We start with a 90-residue minibinder that has no reliable predicted position on its target, a tetracyclin repressor-like C-terminal domain-containing protein from Saccharopolyspora elongata. Nothing here has been made or tested, so every structure and binding effect is computed.

Here is the target: MRSATPGAARKTKDDLAVHALAHAVRPLDLPDTSDALGDLCELAISFVLQLSESPLGRVVLGVHAESGRRAQLAEPLRDRYLKPRDAAITEAIERARQQGALHPDLAAETIRDLLFGSLVYHWLSTGEPLDRATAEALIAAARRAISP

And here is the starting binder: DDDEEFNDKQFEIYVRELEPVLEAIAKKPFNPEEVDALFRFARRKFDEELDALAEEDDEDEESIEKRKKRGRDAFDLIRELILSVIGDIQ

Modelled complex:
């Protein structure tokens, strides 16, 4: 099946394409305040706002959606696009859990999908860049769902 | 190995030269001929950087041409991905 040479960075044409498209969307810095749940919510808002304002943000999401049908994109997508995003999200969720700010029964993936999924779906459904007021309203609702 | 890998310096140059092309594509309504011209310009710049690195590393002609072909294939893949998604959105 997949027998590609293992390693941190195979620099093939597929790696270049995914990296170049993902680079056009600036990575986000995780806020580091005393309010870890607020930081997680702000991370979600800031990331999707920047992605929706990126000229190629929709292309990056399209590549993500196609990766199951274009197998040669799966590994570079994981390495170049998903890993840095997942690291920041995981750190933000872990800090919020340590403060007791998250519902103990919810998996990290569920928390991620409620916060990021609501924003991404709205952006893709409207076809317009996400505005901050709308993002804050969606996140306020999601925050109530993921709190203890 | 000729399994289509770039070294780190070449990869960084490619990404750097592609950024302005992607920004230009996003600034105005879709124009496939202008997009193609921008990609051709970026490819020329990438090839020029490969030639400079090849002289520094004393790389032979056949190896340089293989790297340039991989750059062309990568540019074609990126272009295909962009046009496929943008065409679906219009």
């Amino acid at each position: 099946m997949r027998s590609a040479t293992p390693g941190a960075a195979r620099k093939t044409k597929d790696d270049l394409a995914v990296h170049a498209l993902a680079h056009a969307v600036r990575p986000l810095d995780l806020p580091d305040t005393s309010d870890a749940l607020g930081d997680l919510c702000e991370l979600a808002i800031s990331f999707v706002l920047q992605l929706s304002e990126s000229p190629l943000g929709r292309v990056v999401l399209g590549v993500h959606a196609e990766s199951g049908r274009r197998a040669q994109l799966a590994e570079p997508l994981r390495d170049r696009y998903l890993k840095p995003r997942d690291a920041a999200i995981t750190e933000a969720i872990e800090r919020a859990r340590q403060q007791g700010a998250l519902h103990p029964d919810l998996a990290a993936e569920t928390i991620r999908d409620l916060l990021f999924g609501s924003l991404v779906y709205h952006w893709l459904s409207t076809g317009e860049p996400l505005d901050r007021a709308t993002a804050e309203a969606l996140i306020a609702a999601a925050r109530r769902a993921i709190s203890p | 190995d000729d399994d289509e890998e770039f070294n780190d310096k070449q990869f960084e140059i490619y990404v750097r030269e592609l950024e302005p092309v992607l920004e230009a594509i996003a600034k105005k309504p879709f124009n496939p001929e202008e997009v193609d011209a921008l990609f051709r310009f970026a490819r020329r710049k990438f090839d020029e950087e490969l030639d400079a690195l090849a002289e520094e590393d004393d790389e032979d002609e056949e190896s340089i041409e293989k790297r340039k072909k991989r750059g062309r294939d990568a540019f074609d893949l990126i272009r295909e991905l962009i046009l496929s998604v943008i065409g679906d959105i219009q």

Each step changes the binder and is compared with the baseline, the best design so far.

We begin with p.Asp3Gln, p.Val15Gln, p.Ala26Ile and p.Glu80Tyr, at positions with no known contacts. Against the target, this variant shows a predicted loss in affinity. Its placement is still uncertain, so contacts offer no explanation, and we keep the starting design.

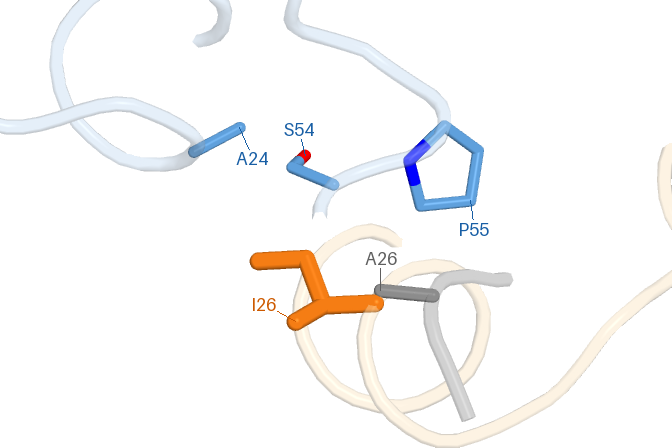
Here is p.Ala26Ile near target Ala24, Ser54 and Pro55, with the old binder laid onto the new pose, the old side chain gray, the new one orange and the target blue. Only one of the repeated predictions is pictured each time, with dashes for its possible hydrogen bonds; the text counts only contacts that most of the models share.

Next come p.Tyr14Phe in helix 1 and p.Ser84Lys in helix 3, again without contacts to go on. Under this pair, the interface is predicted to become much stronger, and we have a new baseline. Phe14 rests against target Leu16 and Ala20, while Lys84 forms a salt bridge with target Glu66, despite the like charge of nearby Arg69. Removing a hydroxyl plausibly suits that nonpolar patch, though either substitution could be responsible.

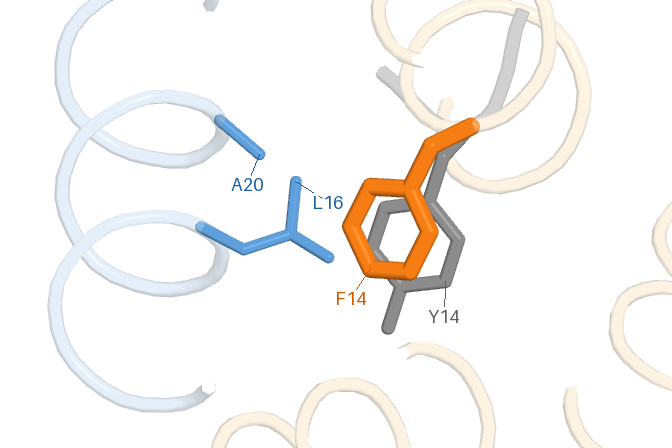
This is p.Tyr14Phe beside target Leu16 and Ala20.

Now take p.Phe11Tyr and p.Ala26Leu. Phe11 lies against target Leu16, His19 and Ala20, and Ala26 just grazes target Pro55. The predicted binding verdict is much worsened. The binder no longer settles anywhere convincingly, perhaps because the added hydroxyl is costly to bury or the leucine lacks room.

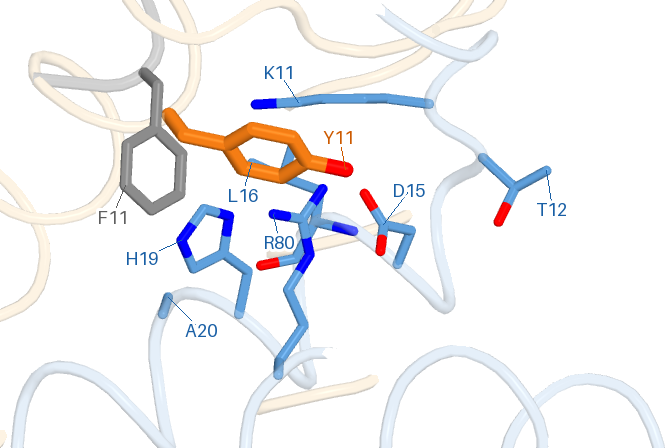
We see p.Phe11Tyr, laid onto the earlier pose, near target Leu16, His19 and Ala20.

At the C-terminal end we try p.Ile86Leu and p.Ile89Arg. Ile86 makes no lasting contact, while Ile89 leans on target Arg58. Against the baseline, the pair likely wins on binding, and both are carried forward. Leu86 reaches target Pro55, Arg58 and Val59, whereas Arg89 holds no consistent contact. Leucine's different branching may fit this surface better, although it is not tested alone.

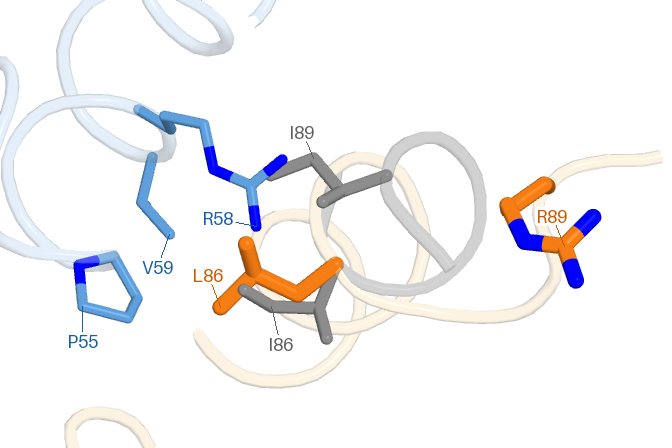
Here p.Ile86Leu and p.Ile89Arg appear with target Pro55, Arg58 and Val59.

Consider p.Phe6Trp and p.Ala74Leu. Phe6, in the N-terminal loop, touches target Arg10 and Leu16, and Ala74 on helix 3 meets target Lys13, Leu16 and Ala17. Assuming the binder acquires both, the complex is expected to be far less stable. No dependable pose remains. Both side chains grow, so crowding is a reasonable guess.

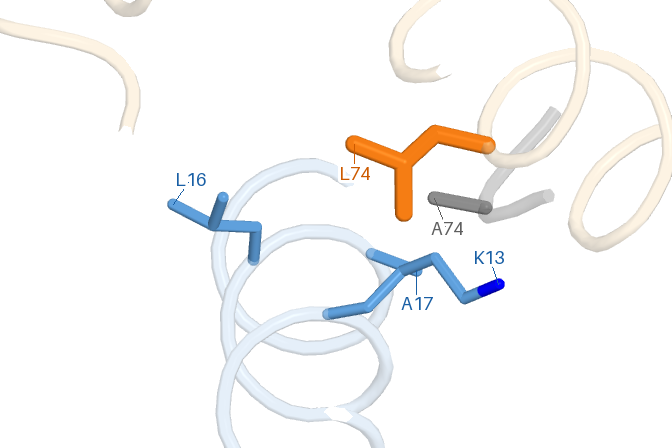
This view places p.Ala74Leu among target Lys13, Leu16 and Ala17.

The next step combines p.Glu4Arg, p.Phe6Ser, p.Phe14Ser and p.Ala26Val. Both phenylalanines touch target Leu16, Ala26 brushes target Pro55, and Glu4 has no regular partner. The prediction is a large loss in affinity. Placement becomes uncertain, probably because small, polar serines cannot replace the rings' nonpolar surface.

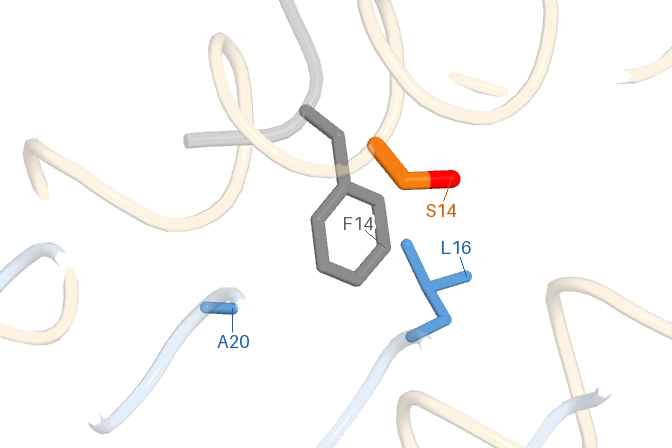
Here is p.Phe14Ser beside target Leu16 and Ala20.

Then we have p.Phe14Met and p.Leu86Ile. Phe14 covers target Leu16 and Ala20, and Leu86 covers target Pro55, Arg58 and Val59. Under these substitutions, the modelled interface becomes much weaker. The binder shifts, Met14 keeps only target Leu16, Ile86 disengages, and Phe11 loses target Ala20 and His23. Both replacements are hydrophobic, which suggests that shape matters too.

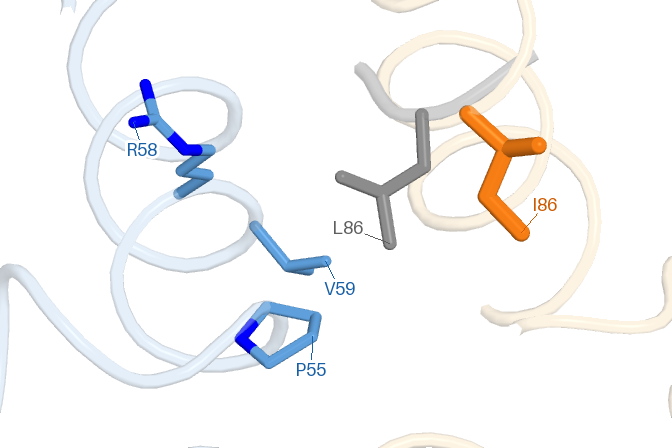
We see p.Leu86Ile with target Pro55, Arg58 and Val59.

Now come p.Glu4Val, at a position without a regular partner, and p.Ala74Pro, where alanine faces target Lys13, Leu16 and Ala17. Predicted binding worsens sharply. The model cannot place this variant with confidence. Proline lacks the backbone hydrogen a helix needs, so it may distort helix 3 right at the interface.

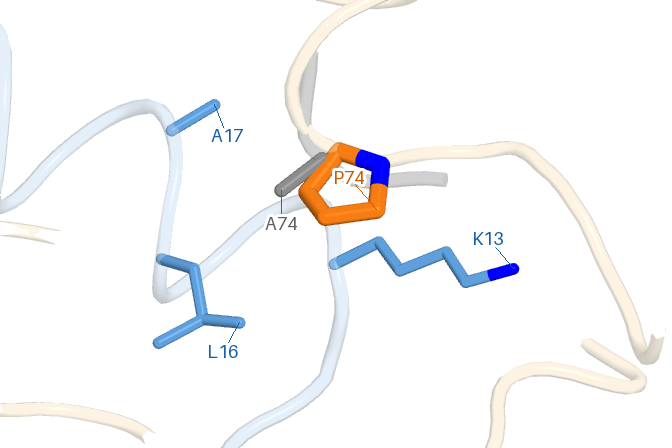
This is p.Ala74Pro near target Lys13, Leu16 and Ala17.

We turn to p.Phe11His and p.Arg70Tyr. In this baseline Phe11 spans target Arg10, Leu16, His19, Ala20 and His23, while the binder's Arg70 hydrogen-bonds to the backbone of target Lys11 and touches Thr12. Against the baseline, the pair likely loses on binding, and heavily. His11 gains a hydrogen bond to target His19 but gives up Arg10, Ala20 and His23, and Tyr70 only skims target Lys11. The new bond apparently cannot repay the lost packing and backbone bond.

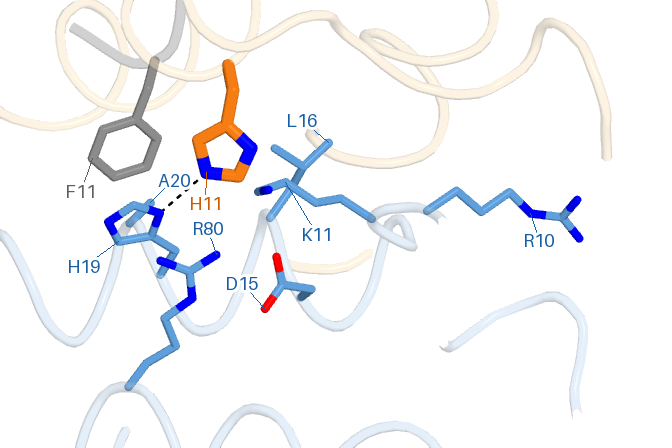
Here p.Phe11His is shown with target Arg10, Lys11, Leu16, His19 and Ala20.

What about p.Phe6Leu and p.Arg70Lys? These replace the ring on target Arg10 and Leu16 and the hydrogen-bond donor to target Lys11. With both, the complex is expected to be about as stable as before, so the baseline stays. Leu6 still touches target Leu16, and Lys70 keeps the backbone bond while lying along target Lys11, Thr12 and Leu16. Each seems to preserve the essential chemistry.

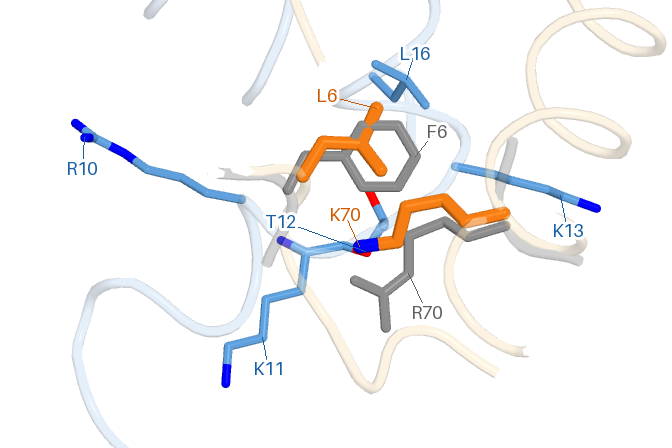
We see p.Arg70Lys and p.Phe6Leu along target Arg10 to Lys13 and Leu16.

Next, p.Phe11Asn replaces the ring stretching from target Arg10 to His23, and p.Asp73Glu lengthens a side chain touching target Lys13. This variant gives a computed loss in affinity. Glu73 keeps its contact, but Asn11 retains only target His19, and Phe6 slips off target Leu16. The missing ring is the likelier cause.

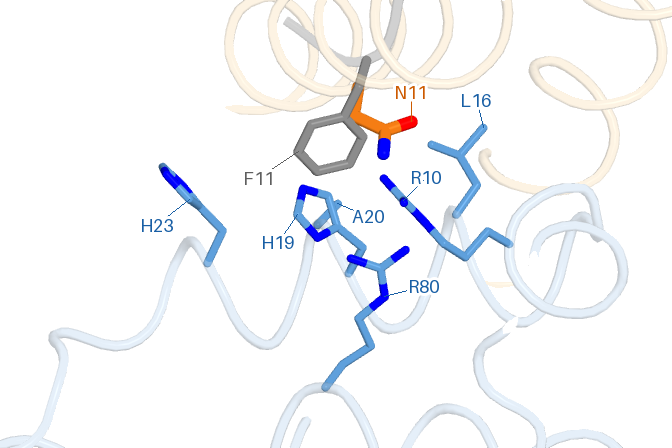
This is p.Phe11Asn with target Arg10, Leu16, His19, Ala20 and His23.

With p.Phe6Glu and p.Arg70Glu, acids replace the ring on target Arg10 and Leu16 and the arginine bonded to target Lys11. The interface is predicted to become weaker. The pose moves, Glu6 finds no lasting partner, and Glu70 merely brushes target Lys13 and Leu16. Acids might seem suited to this basic stretch, but glutamate's carboxylate can neither donate that hydrogen bond nor supply hydrophobic cover.

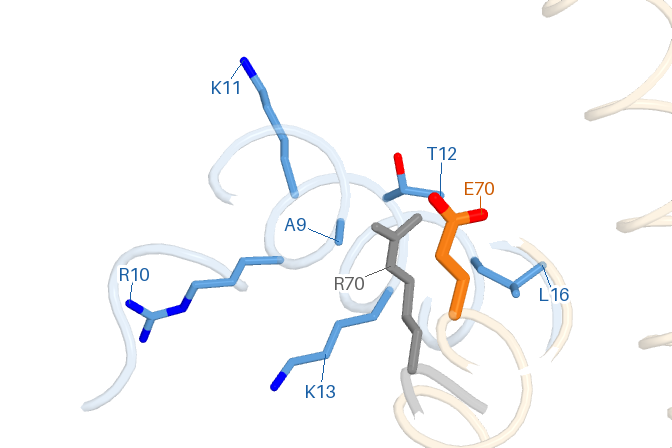
Here is p.Arg70Glu beside target Ala9 to Lys13 and Leu16.

Now take p.Glu5Val, p.Glu19Ser, p.Glu23Arg and p.Val85Ala. Glu5 touches target Lys11, Val85 touches target Arg58, Val59 and Gly62, and Glu19 and Glu23 have no regular partners. The predicted binding verdict is improved, and all four enter the baseline. Val5 adds target Ala9, Ala85 keeps target Arg58 and Val59, and the binder's Arg70 picks up target Lys13, while Ser19 and Arg23 stay unengaged. Better loop packing may help, as may the reduced negative charge, but we cannot separate them.

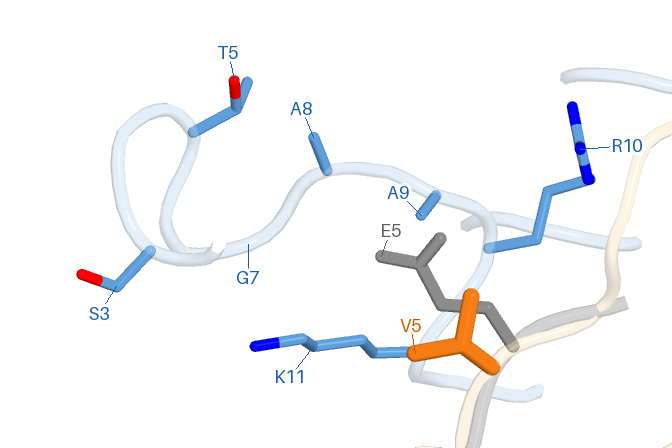
This view shows p.Glu5Val near target Ala9, Arg10 and Lys11.

Then come p.Ile78Val and p.Arg89Tyr. Ile78 sits against target Ala17 and Leu21, and Arg89 lies near the like charge of target Arg58. Against the baseline, this pair likely loses on binding by a wide margin. Tyr89 does pack against target Arg58, but Val78 no longer reaches target Leu21. The binder shifts, losing the backbone bond to target Lys11 and part of Phe11's packing. Shortening residue 78 may unseat the helix.

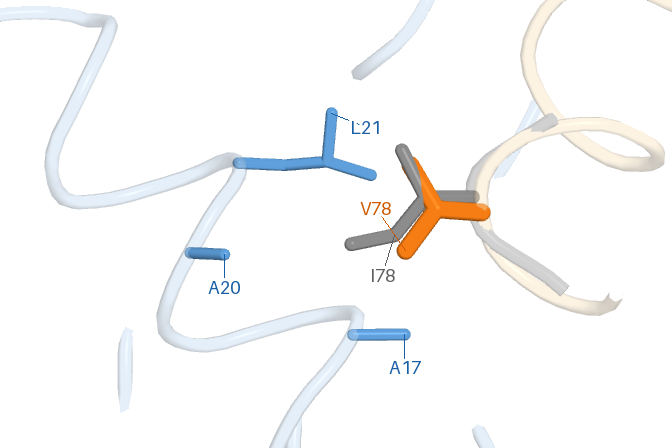
We see p.Ile78Val with target Ala17, Ala20 and Leu21.

Consider p.Glu4Asn and p.Leu18Gly. Glu4 has no lasting contact, and Leu18 only grazes target Ala20. Assuming both, the modelled complex is far less stable. Neither new residue engages the target. Ser19 gains a hydrogen bond to target His23, but Phe11 loses target Ala20 and His23, and Val15 loses Ala20 too. Glycine may loosen helix 1 or remove support within the binder.

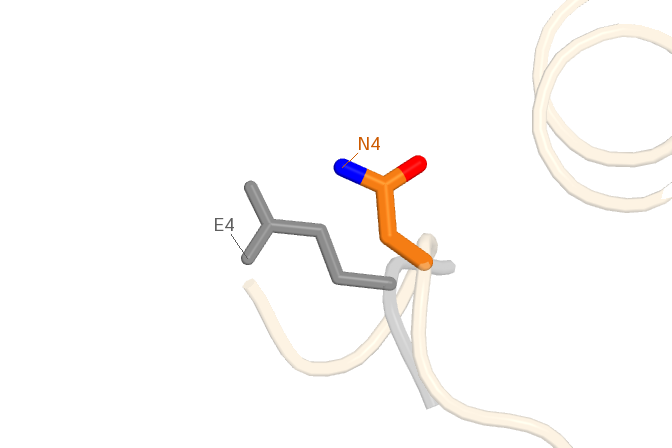
Here is p.Glu4Asn, with the old binder laid onto the new pose and no target residue close enough to draw.

We move to p.Leu22Phe, p.Ile25Tyr, p.Lys84Ala and p.Leu86Phe. Leu22 skims target Leu21, Ala24 and Leu56, and Ile25 skims target Pro55, Leu56 and Val59. Lys84 pairs with target Glu66, and Leu86 covers target Pro55, Arg58 and Val59. The prediction is a large drop in affinity. Phe22 packs more fully, and Glu80 gains a salt bridge to the target's Arg70, but Tyr25 and Phe86 touch only target Pro55, and Ala84 loses its partner. Poorly fitting rings and the lost lysine could both contribute.

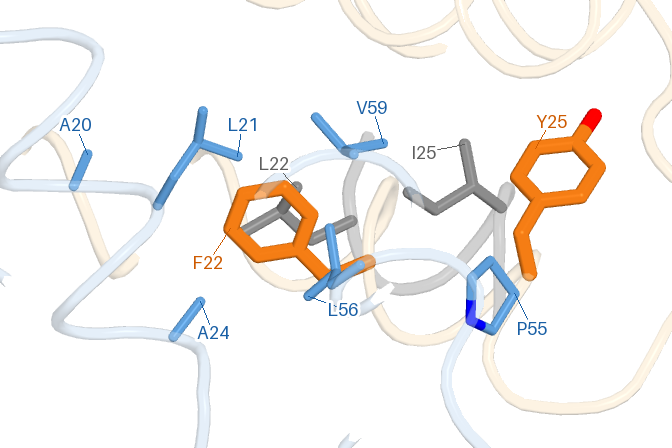
This shows p.Leu22Phe and p.Ile25Tyr near target Leu21, Ala24, Pro55, Leu56 and Val59.

The best design therefore carries p.Glu5Val, p.Tyr14Phe, p.Glu19Ser, p.Glu23Arg, p.Ser84Lys, p.Val85Ala, p.Ile86Leu and p.Ile89Arg. It has a confidently modelled interface and is predicted to bind far better than the start.

Its sequence is: DDDEVFNDKQFEIFVRELSPVLRAIAKKPFNPEEVDALFRFARRKFDEELDALAEEDDEDEESIEKRKKRGRDAFDLIRELILKALGDRQ

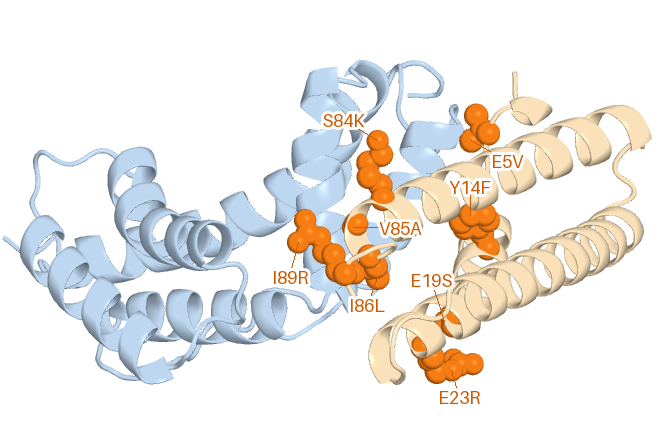
The whole complex shows the target in pale blue, the binder in pale orange and the side chains changed from the start as orange spheres.

So what does this target want? Remembering that substitutions always came in groups, the predictions favor hydrophobic cover for the target helix bearing Leu16, Ala17, Ala20 and Leu21. In the binder, that means phenylalanine at 11 and 14, a small alanine at 74 and isoleucine at 78, supported by Val15 and Leu77. Beside the target's loop, they favor valine at 5, phenylalanine or leucine at 6, and arginine or lysine at 70 to bond with the backbone of target Lys11. Farther along, Leu86 suits target Pro55, Arg58 and Val59, the binder's Leu81, Ile82 and Ala85 extend the packing, and Lys84 pairs with target Glu66.

The predictions argue against polar replacements for the phenylalanines, acids at 6 and 70, bulk or proline at 74, glycine at 18, and a shorter side chain at 78. Even hydrophobic swaps, such as isoleucine or phenylalanine at 86, appear in weaker modelled complexes, so match the shape of the surface as well as its chemistry.